# Side chains at the interface of a nanobody and CbiX

The target was the cobalamin biosynthesis protein CbiX from Nitrosomonadales, or possibly one domain of it. The site comprised two helical stretches, a strand and nearby loops. The binder was a 112-residue nanobody, whose three variable loops are called CDR1, CDR2 and CDR3. All the structures and binding outcomes described here were computed, and none was measured.

Target sequence: MASAIILFAHGARDPEWARPFHGILARLQQILPDTPVMVAYLECVQPTLADAVTQLAEEGTTSITLIPMFLARGGHLKEDLPKRLDLIRQQHPELNFNISPAIGEVDAILQNLADWVYQEHQRNKKPA

Starting nanobody: EVQLVESGGGLVQAGGSLRLSCVASGIPIDNDEGAWYRQPPGNERDWVATIYRTRPFYADSVKGRFTVSRDNAKNTLYLQMNSLEPEDTATYYCWDFYGWIWGQGTLVTVSS

Predicted starting complex, target first:
């Protein structure tokens, strides 16, 4: 019955790379103040996806919504994420995982990005 | 205003220990995430350790030798460094995920 959200991102050496995901996390906490939200990383830094799942399971989580925070999957991520998920499911057979499409495959998100790009372009068309 | 102030660096011989402190101000007391990075001379800044909620995570190069911890009452992040090696020579920085800032850094020099 206890649910949690993992925002799964690539990760980078520079922690500033994580700022947009923490911005999303903060906005989610305003809407869902009682739902744990974690950012987890593919590489470079921890927690990894497996670390985050383990921590949430230890805290009593039974259902995880996993959101891949990628605009494009790339070949290695396309193959690697399913393998990582299979291993995690084997290690936590009691958990229910609800895995969304990557954000770059979500029509509503693409539409919002296009709208913003359009508005940015219009702002640069100031009269001379 | 959010500030991070590192201290505890210095010169130490190989095999020695140092404890670094990072005192934060202007950051909410319920902030559960803190990290240590280091920048060796002439190199890029590398991740060392993170404490996320109650759980510590370490780079492979420091596992078993370094310990990250936090004292929420003092708003302070610590890095206990044991069995220091010359390769640990670097400027050590703390990083805060709510204020999105670095501290000024504290230099650790490990002599052979």
């Amino acid at each position: 019955m206890a649910s949690a959200i993992i925002l799964f991102a690539h990760g980078a050496r520079d922690p500033e790379w994580a700022r947009p995901f923490h911005g999303i996390l903060a906005r989610l906490q305003q809407i869902l103040p009682d739902t744990p939200v974690m950012v987890a990383y593919l590489e470079c830094v921890q927690p990894t996806l497996a670390d985050a799942v383990t921590q949430l399971a230890e805290e009593g989580t039974t259902s995880i919504t996993l959101i891949p925070m990628f605009l494009a999957r790339g070949g290695h991520l396309k193959e690697d994420l399913p393998k990582r998920l299979d291993l995690i499911r084997q290690q936590h057979p009691e958990l229910n995982f609800n895995i969304s499409p990557a954000i770059g495959e979500v029509d509503a998100i693409l539409q919002n990005l296009a709208d913003w790009v359009y508005q940015e372009h219009q702002r640069n068309k100031k009269p001379a | 205003e959010v500030q991070l102030v590192e201290s505890g660096g210095g010169l130490v011989q190989a095999g020695g220990s140092l404890r670094l402190s990072c005192v934060a101000s202007g950051i909410p007391i319920d902030n559960d995430e803190g990290a240590w990075y280091r920048q060796p001379p002439g190199n890029e800044r590398d991740w060392v350790a993170t404490i996320y909620r109650t759980r510590p995570f370490y780079a492979d190069s420091v596992k078993g030798r370094f310990t990250v911890s936090r004292d929420n009452a003092k708003n302070t992040l610590y890095l206990q460094m044991n069995s220091l090696e010359p390769e640990d020579t670097a400027t050590y920085y703390c990083w805060d995920f709510y204020g999105w800032i670095w501290g000024q850094g504290t230099l650790v020099t490990v002599s052979s």

Residues are numbered sequentially along each chain, without an antibody numbering scheme. Every replacement was in the binder, and each variant was built from and compared with the baseline, meaning the best design up to that point. The starting nanobody, which could not be placed reliably on the target, served as the first baseline.

1. It seemed from the prediction that the E33->Q + R55->S + W100->F variant bound the target more strongly than the baseline. The binder now had a defined position. Q33 in CDR1 grazed the target's H22 and P47, while S55 in CDR2 rested against the target's Q55 and hydrogen-bonded to it. F100 in CDR3 lay on the target's helical residues E16, A18, R19 and H22. Two charges had gone and one aromatic side chain had shrunk, but no single change could be credited. All three were carried forward.

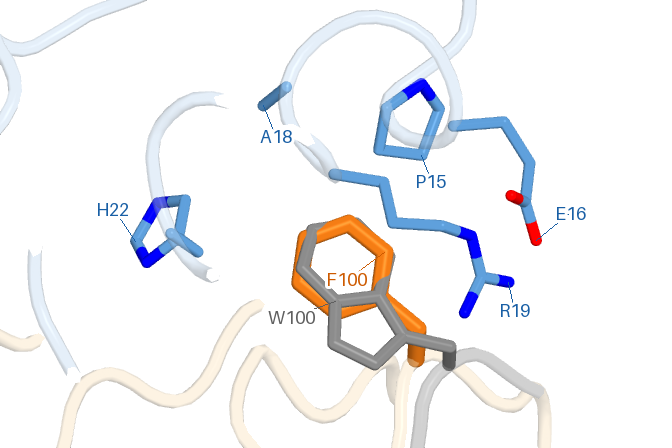
W100->F beside the target's P15, E16, A18, R19 and H22, with the old side chain gray, the new one orange and target residues blue. The close-ups each come from a single predicted structure, whose polar contacts are dashed; a bond that most other predictions lack is treated as absent in the text.

2. The binder with R53->Y + S55->F + F100->L was predicted to underperform the baseline by a wide margin. It had no dependable placement. Tyrosine could not reproduce the salt bridge from R53 in CDR2 to the target's E59, phenylalanine lacked the hydroxyl that S55 had offered the target's Q55, and leucine removed the ring lying on the helix. Any of these might have mattered, and none was kept.

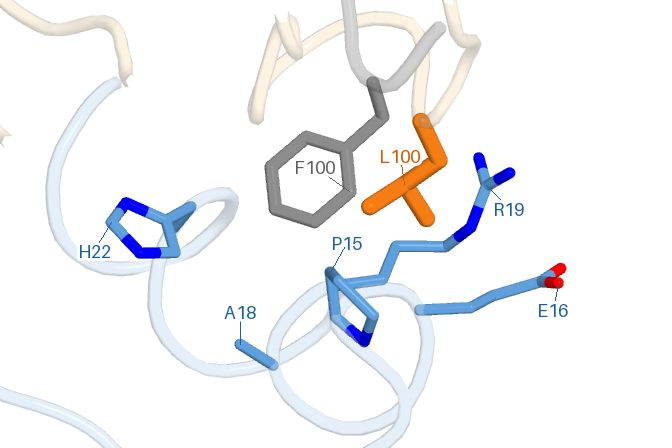
F100->L with the target's P15, E16, A18, R19 and H22.

3. In terms of predicted binding, F57->Y was an improvement over the baseline. This CDR2 ring had sat against the target's Q46, P47 and D51. Tyrosine preserved those contacts and added a hydrogen bond to the target's Q55. Since the two side chains differ only by a hydroxyl, that bond was the likely source of the gain. Y57 joined the baseline.

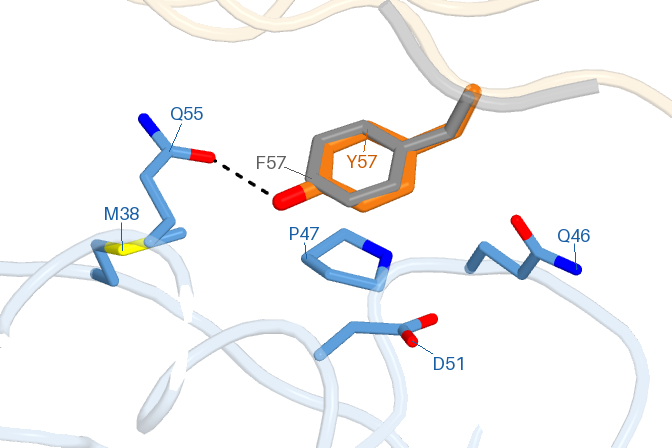
F57->Y with the target's M38, Q46, P47, D51 and Q55.

4. Modelling of Y52->K + Y58->V + F100->G gave much weaker binding, and the baseline stayed. In CDR2, Y52 had hydrogen-bonded to the target's strand backbone at V37 and V39, leaned on its M38 and P47, and reached its Q55 through a backbone hydrogen bond. Y58 had only brushed the target's Q46, while F100 had covered part of the helix. With all three rings gone, no convincing complex formed, and the cost could not be divided among them.

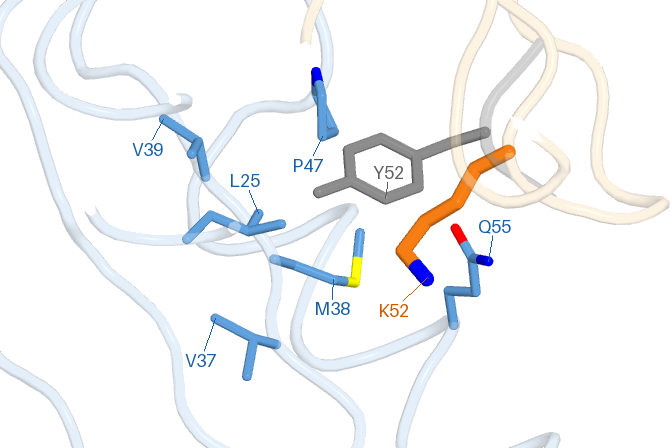
Y52->K with the target's L25, V37, M38, V39, P47 and Q55.

5. The Y52->D + G99->A variant appeared, by prediction, to bind far more strongly than the baseline. D52 gave up tyrosine's bonds to the target strand and its contact with P47. It kept the contact with M38 and the backbone bond to Q55, and it now also nestled against Q55 and made a further hydrogen bond to it. Position 99 in CDR3 had no lasting target contact before or after. Meanwhile, the binder's D32 in CDR1 gained a hydrogen bond to the target's H22 and contacts with H22 and L25. The shorter residue at 52 may have let the loops settle differently, although alanine could also have stiffened CDR3. Both replacements were carried forward.

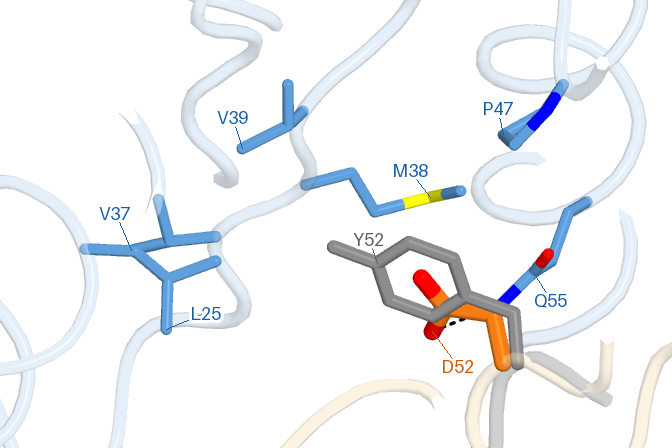
Y52->D with the target's L25, V37, M38, V39, P47 and Q55.

6. The binder with R53->Q + Y57->F + F97->I fell far short of the baseline in the prediction and was dropped. Its position on the target became uncertain. Glutamine lacked the charge to pair with the target's E59, and phenylalanine undid the hydrogen bond to its Q55. Isoleucine replaced a CDR3 ring that had rested on the target's P15 and H22. Each replacement looked conservative, yet each removed a specific chemical feature.

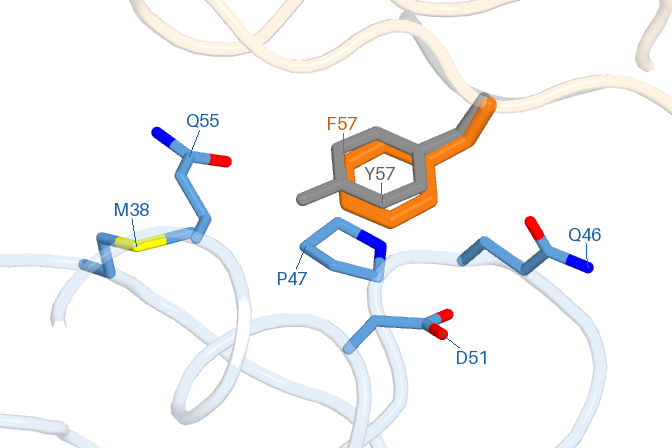
Y57->F, with the variant laid onto the earlier design's pose, near the target's M38, Q46, P47, D51 and Q55.

7. For predicted binding, D52->Y + F97->L was a large step backward from the baseline. No reliable complex emerged, so there were no new contacts to inspect. The pair removed both the aspartate beside the target's Q55 and the ring against its P15 and H22. Tyrosine had been accommodated at 52 earlier, but with glycine at 99 and phenylalanine at 97. Neither replacement was retained.

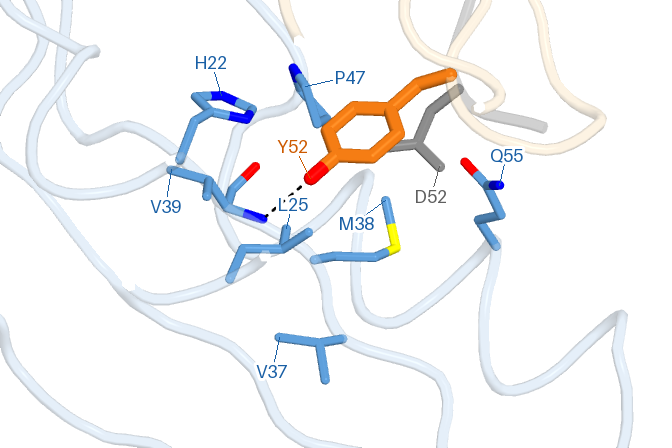
D52->Y with the target's H22, L25, V37, M38, V39, P47 and Q55.

8. The computed result for D52->Y + F100->G was much weaker binding, leaving the baseline unchanged. Y52 touched the target's M38 and P47 and bonded to the backbone of V39, but lost the links to Q55. G100 only skimmed the target's E16 and R19, although the binder's W95 now met R19. The binder's D32 also lost its hold on the target's H22, suggesting that the disturbance had spread to CDR1.

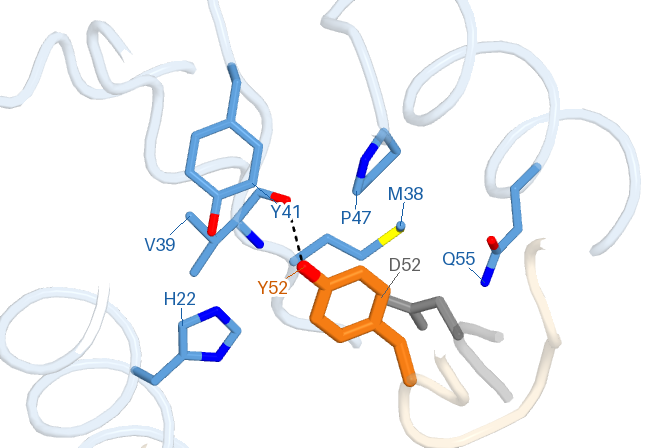
D52->Y with the target's H22, M38, V39, Y41, P47 and Q55.

9. It seemed from the model that the D52->Y + Y98->N variant bound less strongly than the baseline. Y52 recovered its earlier contacts, including the bonds to the target strand. In CDR3, Y98 had lain on the target's A26, whereas N98 found no steady partner. New hydrogen bonds ran from the binder's D32, Q33 and S55 to the target's Q29, H22 and Q55, respectively, but D32 left H22 and L25. The added bonds apparently did not make up for what was lost, and the variant was set aside.

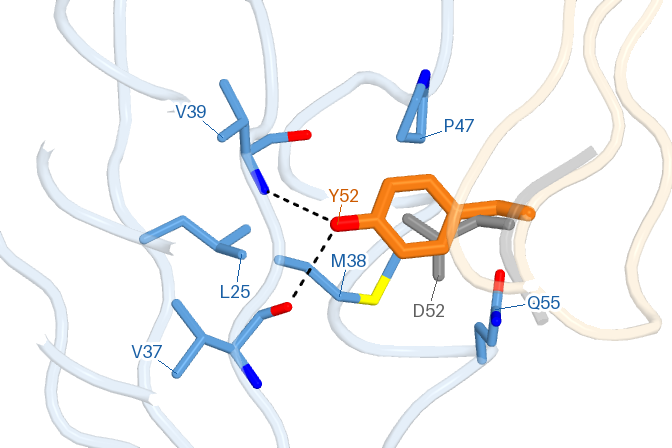
D52->Y with the target's L25, V37, M38, V39, P47 and Q55.

10. The binder with F100->G was predicted to roughly match the baseline, which kept F100. The ring's broad contact with the helix dwindled to a light touch on the target's E16 and R19, and the binder's F97 lost the target's P15. Neighbors seemed to compensate: the binder's W95 settled on the target's R19, the backbone of A99 bonded to that arginine, and Q33 bonded to the target's V39 backbone. A well-packed residue had turned out to be dispensable. This also pointed to D52->Y as the damaging change in variant 8.

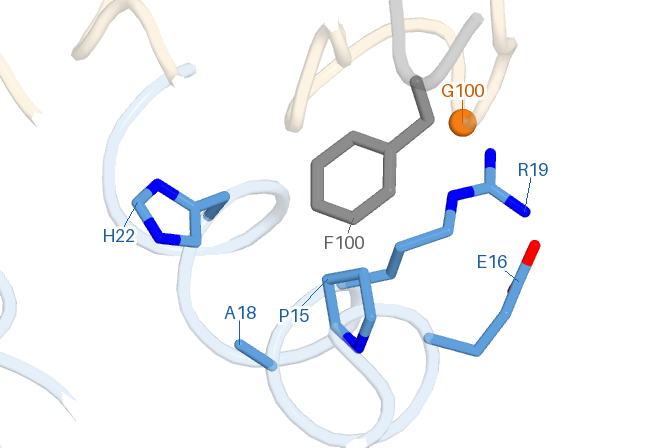
F100->G with the target's P15, E16, A18, R19 and H22.

11. In terms of modelled binding, F97->L + F100->G was a step backward from the baseline and was not adopted. Where F97 had touched the target's P15 and H22, L97 met A18, L25 and V39. G100 traded the ring's packing for a backbone bond to the target's R19. The binder's Q33 gained bonds to the target's V39 backbone and Y41, but D32 lost H22 and L25. Because F100->G alone had been neutral, leucine was the probable cause.

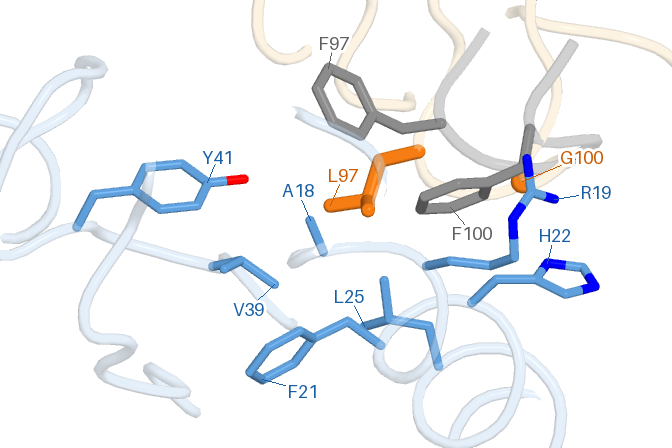
F97->L + F100->G with the target's A18, R19, F21, H22, L25, V39 and Y41.

12. The calculation for F97->L alone gave far weaker binding, so F97 stayed. Without the ring against the target's P15 and H22, the binder could not be docked with confidence. A flat aromatic face probably suits proline and histidine rings better than a branched side chain does. The milder loss in variant 11 suggested that glycine at 100 had given leucine room to find another position.

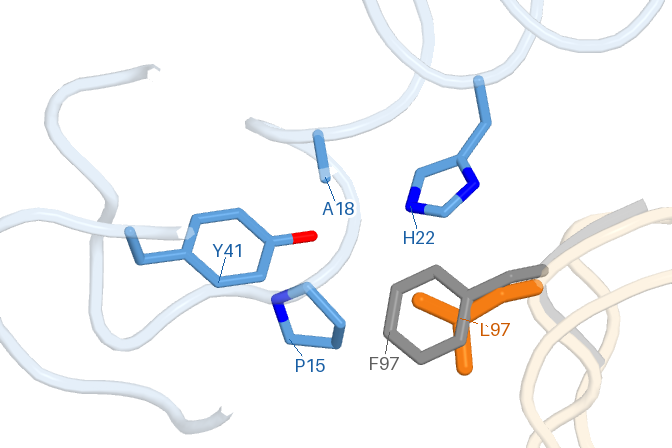
F97->L with the target's P15, A18, H22 and Y41.

13. The T54->G + Y98->N variant appeared in the model to bind far less strongly than the baseline and was discarded. Position 54 in CDR2 made no persistent target contact with either residue, and N98 again lost the target's A26. The binder's D32 stopped packing on the target's H22 and L25, and D52 came away from its M38. Glycine may have loosened CDR2, but the contacts at the replaced positions hardly explained so large a loss.

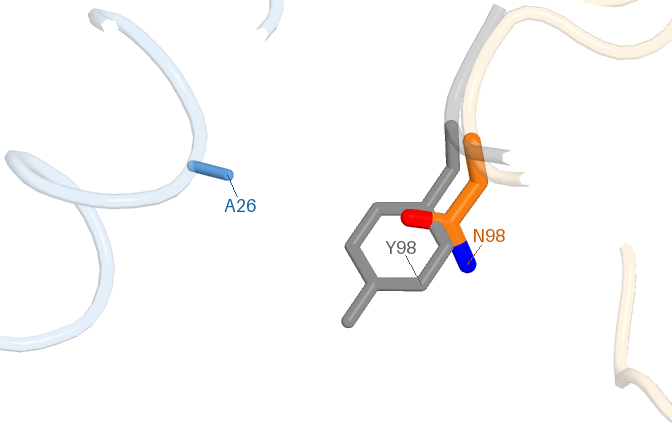
Y98->N with the target's A26.

14. The binder with Y98->N + F100->G was expected to bind about as well as the baseline, which was retained. Both rings' packing on the helix disappeared, and G100 just grazed the target's E16 and R19. In exchange, the backbones of the binder's F97 and N98 bonded to the target's R19, W95 lay against it, and Q33 bonded to the target's V39 backbone. Y98 was thus dispensable alongside G100. That cast suspicion on T54->G in variant 13, although it was never tested alone.

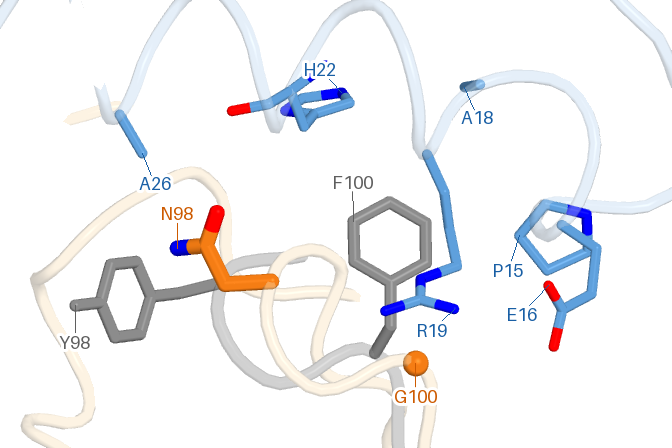
Y98->N + F100->G with the target's P15, E16, A18, R19, H22 and A26.

15. As for predicted binding, Q33->Y + R53->S was a large step backward from the baseline, and neither replacement was kept. The model offered no trustworthy arrangement of the two proteins. Q33 had rested against the target's H22, where tyrosine may have been too bulky. Serine, short and neutral, could not replace arginine's salt bridge to the target's E59. The two effects could not be separated.

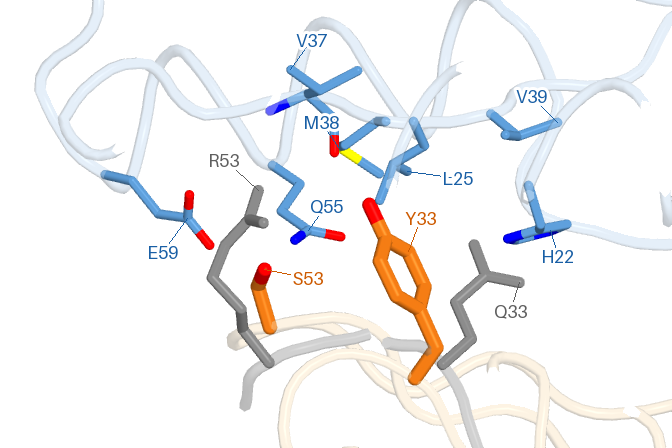
Q33->Y + R53->S, with the variant laid onto the earlier design's pose, near the target's H22, L25, V37, M38, V39, Q55 and E59.

16. The computed outcome for Y57->R was much weaker binding, and Y57 remained. Arginine might in principle have paired with the target's D51, but the binder lost its defined position. Tyrosine had combined a rigid ring against the target's Q46, P47 and D51 with a hydrogen bond to Q55. Given that phenylalanine had been weaker but workable in the early baseline, the ring probably supplied the fit and the hydroxyl refined it.

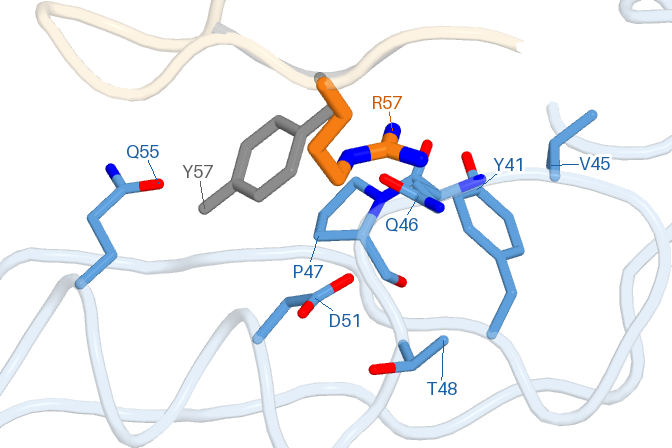
Y57->R, with the variant laid onto the earlier design's pose, near the target's Y41, V45, Q46, P47, T48, D51 and Q55.

The best design overall was variant 5, carrying E33->Q + Y52->D + R55->S + F57->Y + G99->A + W100->F. It had a confidently modelled interface and was predicted to bind far better than the starting nanobody.

Final nanobody: EVQLVESGGGLVQAGGSLRLSCVASGIPIDNDQGAWYRQPPGNERDWVATIDRTSPYYADSVKGRFTVSRDNAKNTLYLQMNSLEPEDTATYYCWDFYAFIWGQGTLVTVSS

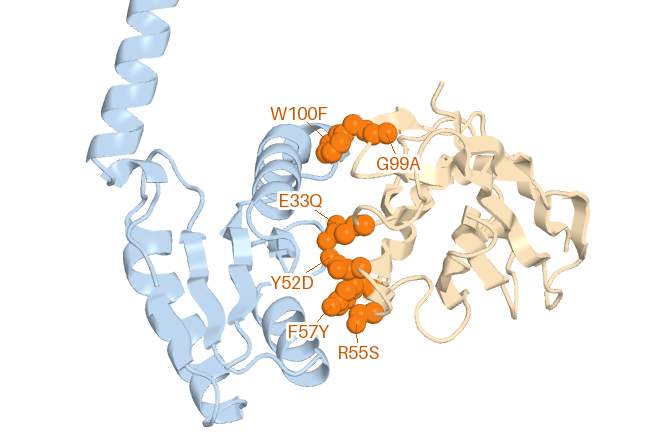
The whole final complex, with the target pale blue, the binder pale orange and side chains that differ from the start shown as orange spheres.

The predictions most clearly favored two aromatic residues in the binder: phenylalanine at 97 against the target's P15 and H22, and tyrosine at 57 against its Q46 and P47, with a hydrogen bond to Q55. They also favored a short aspartate at 52 beside the target's M38 and Q55, tested together with alanine at 99. The binder's D32 contacts with the target's H22 and L25 accompanied the large gain and were eroded in several weaker variants. Arginine at 53, facing the target's E59, looked worth keeping, as did the polar Q33 and S55, though none was changed alone. The binder's W95 and framework residues Y37 and W102 also met the target's P15, and its W47 met the target's Q46, but these went untested.

The modelled interface tolerated losing the ring at 100, alone or with the one at 98, when other binder residues engaged the target's R19. The predictions argued against leucine at 97, arginine at 57, a return to tyrosine at 52 and, less certainly, glycine at 54.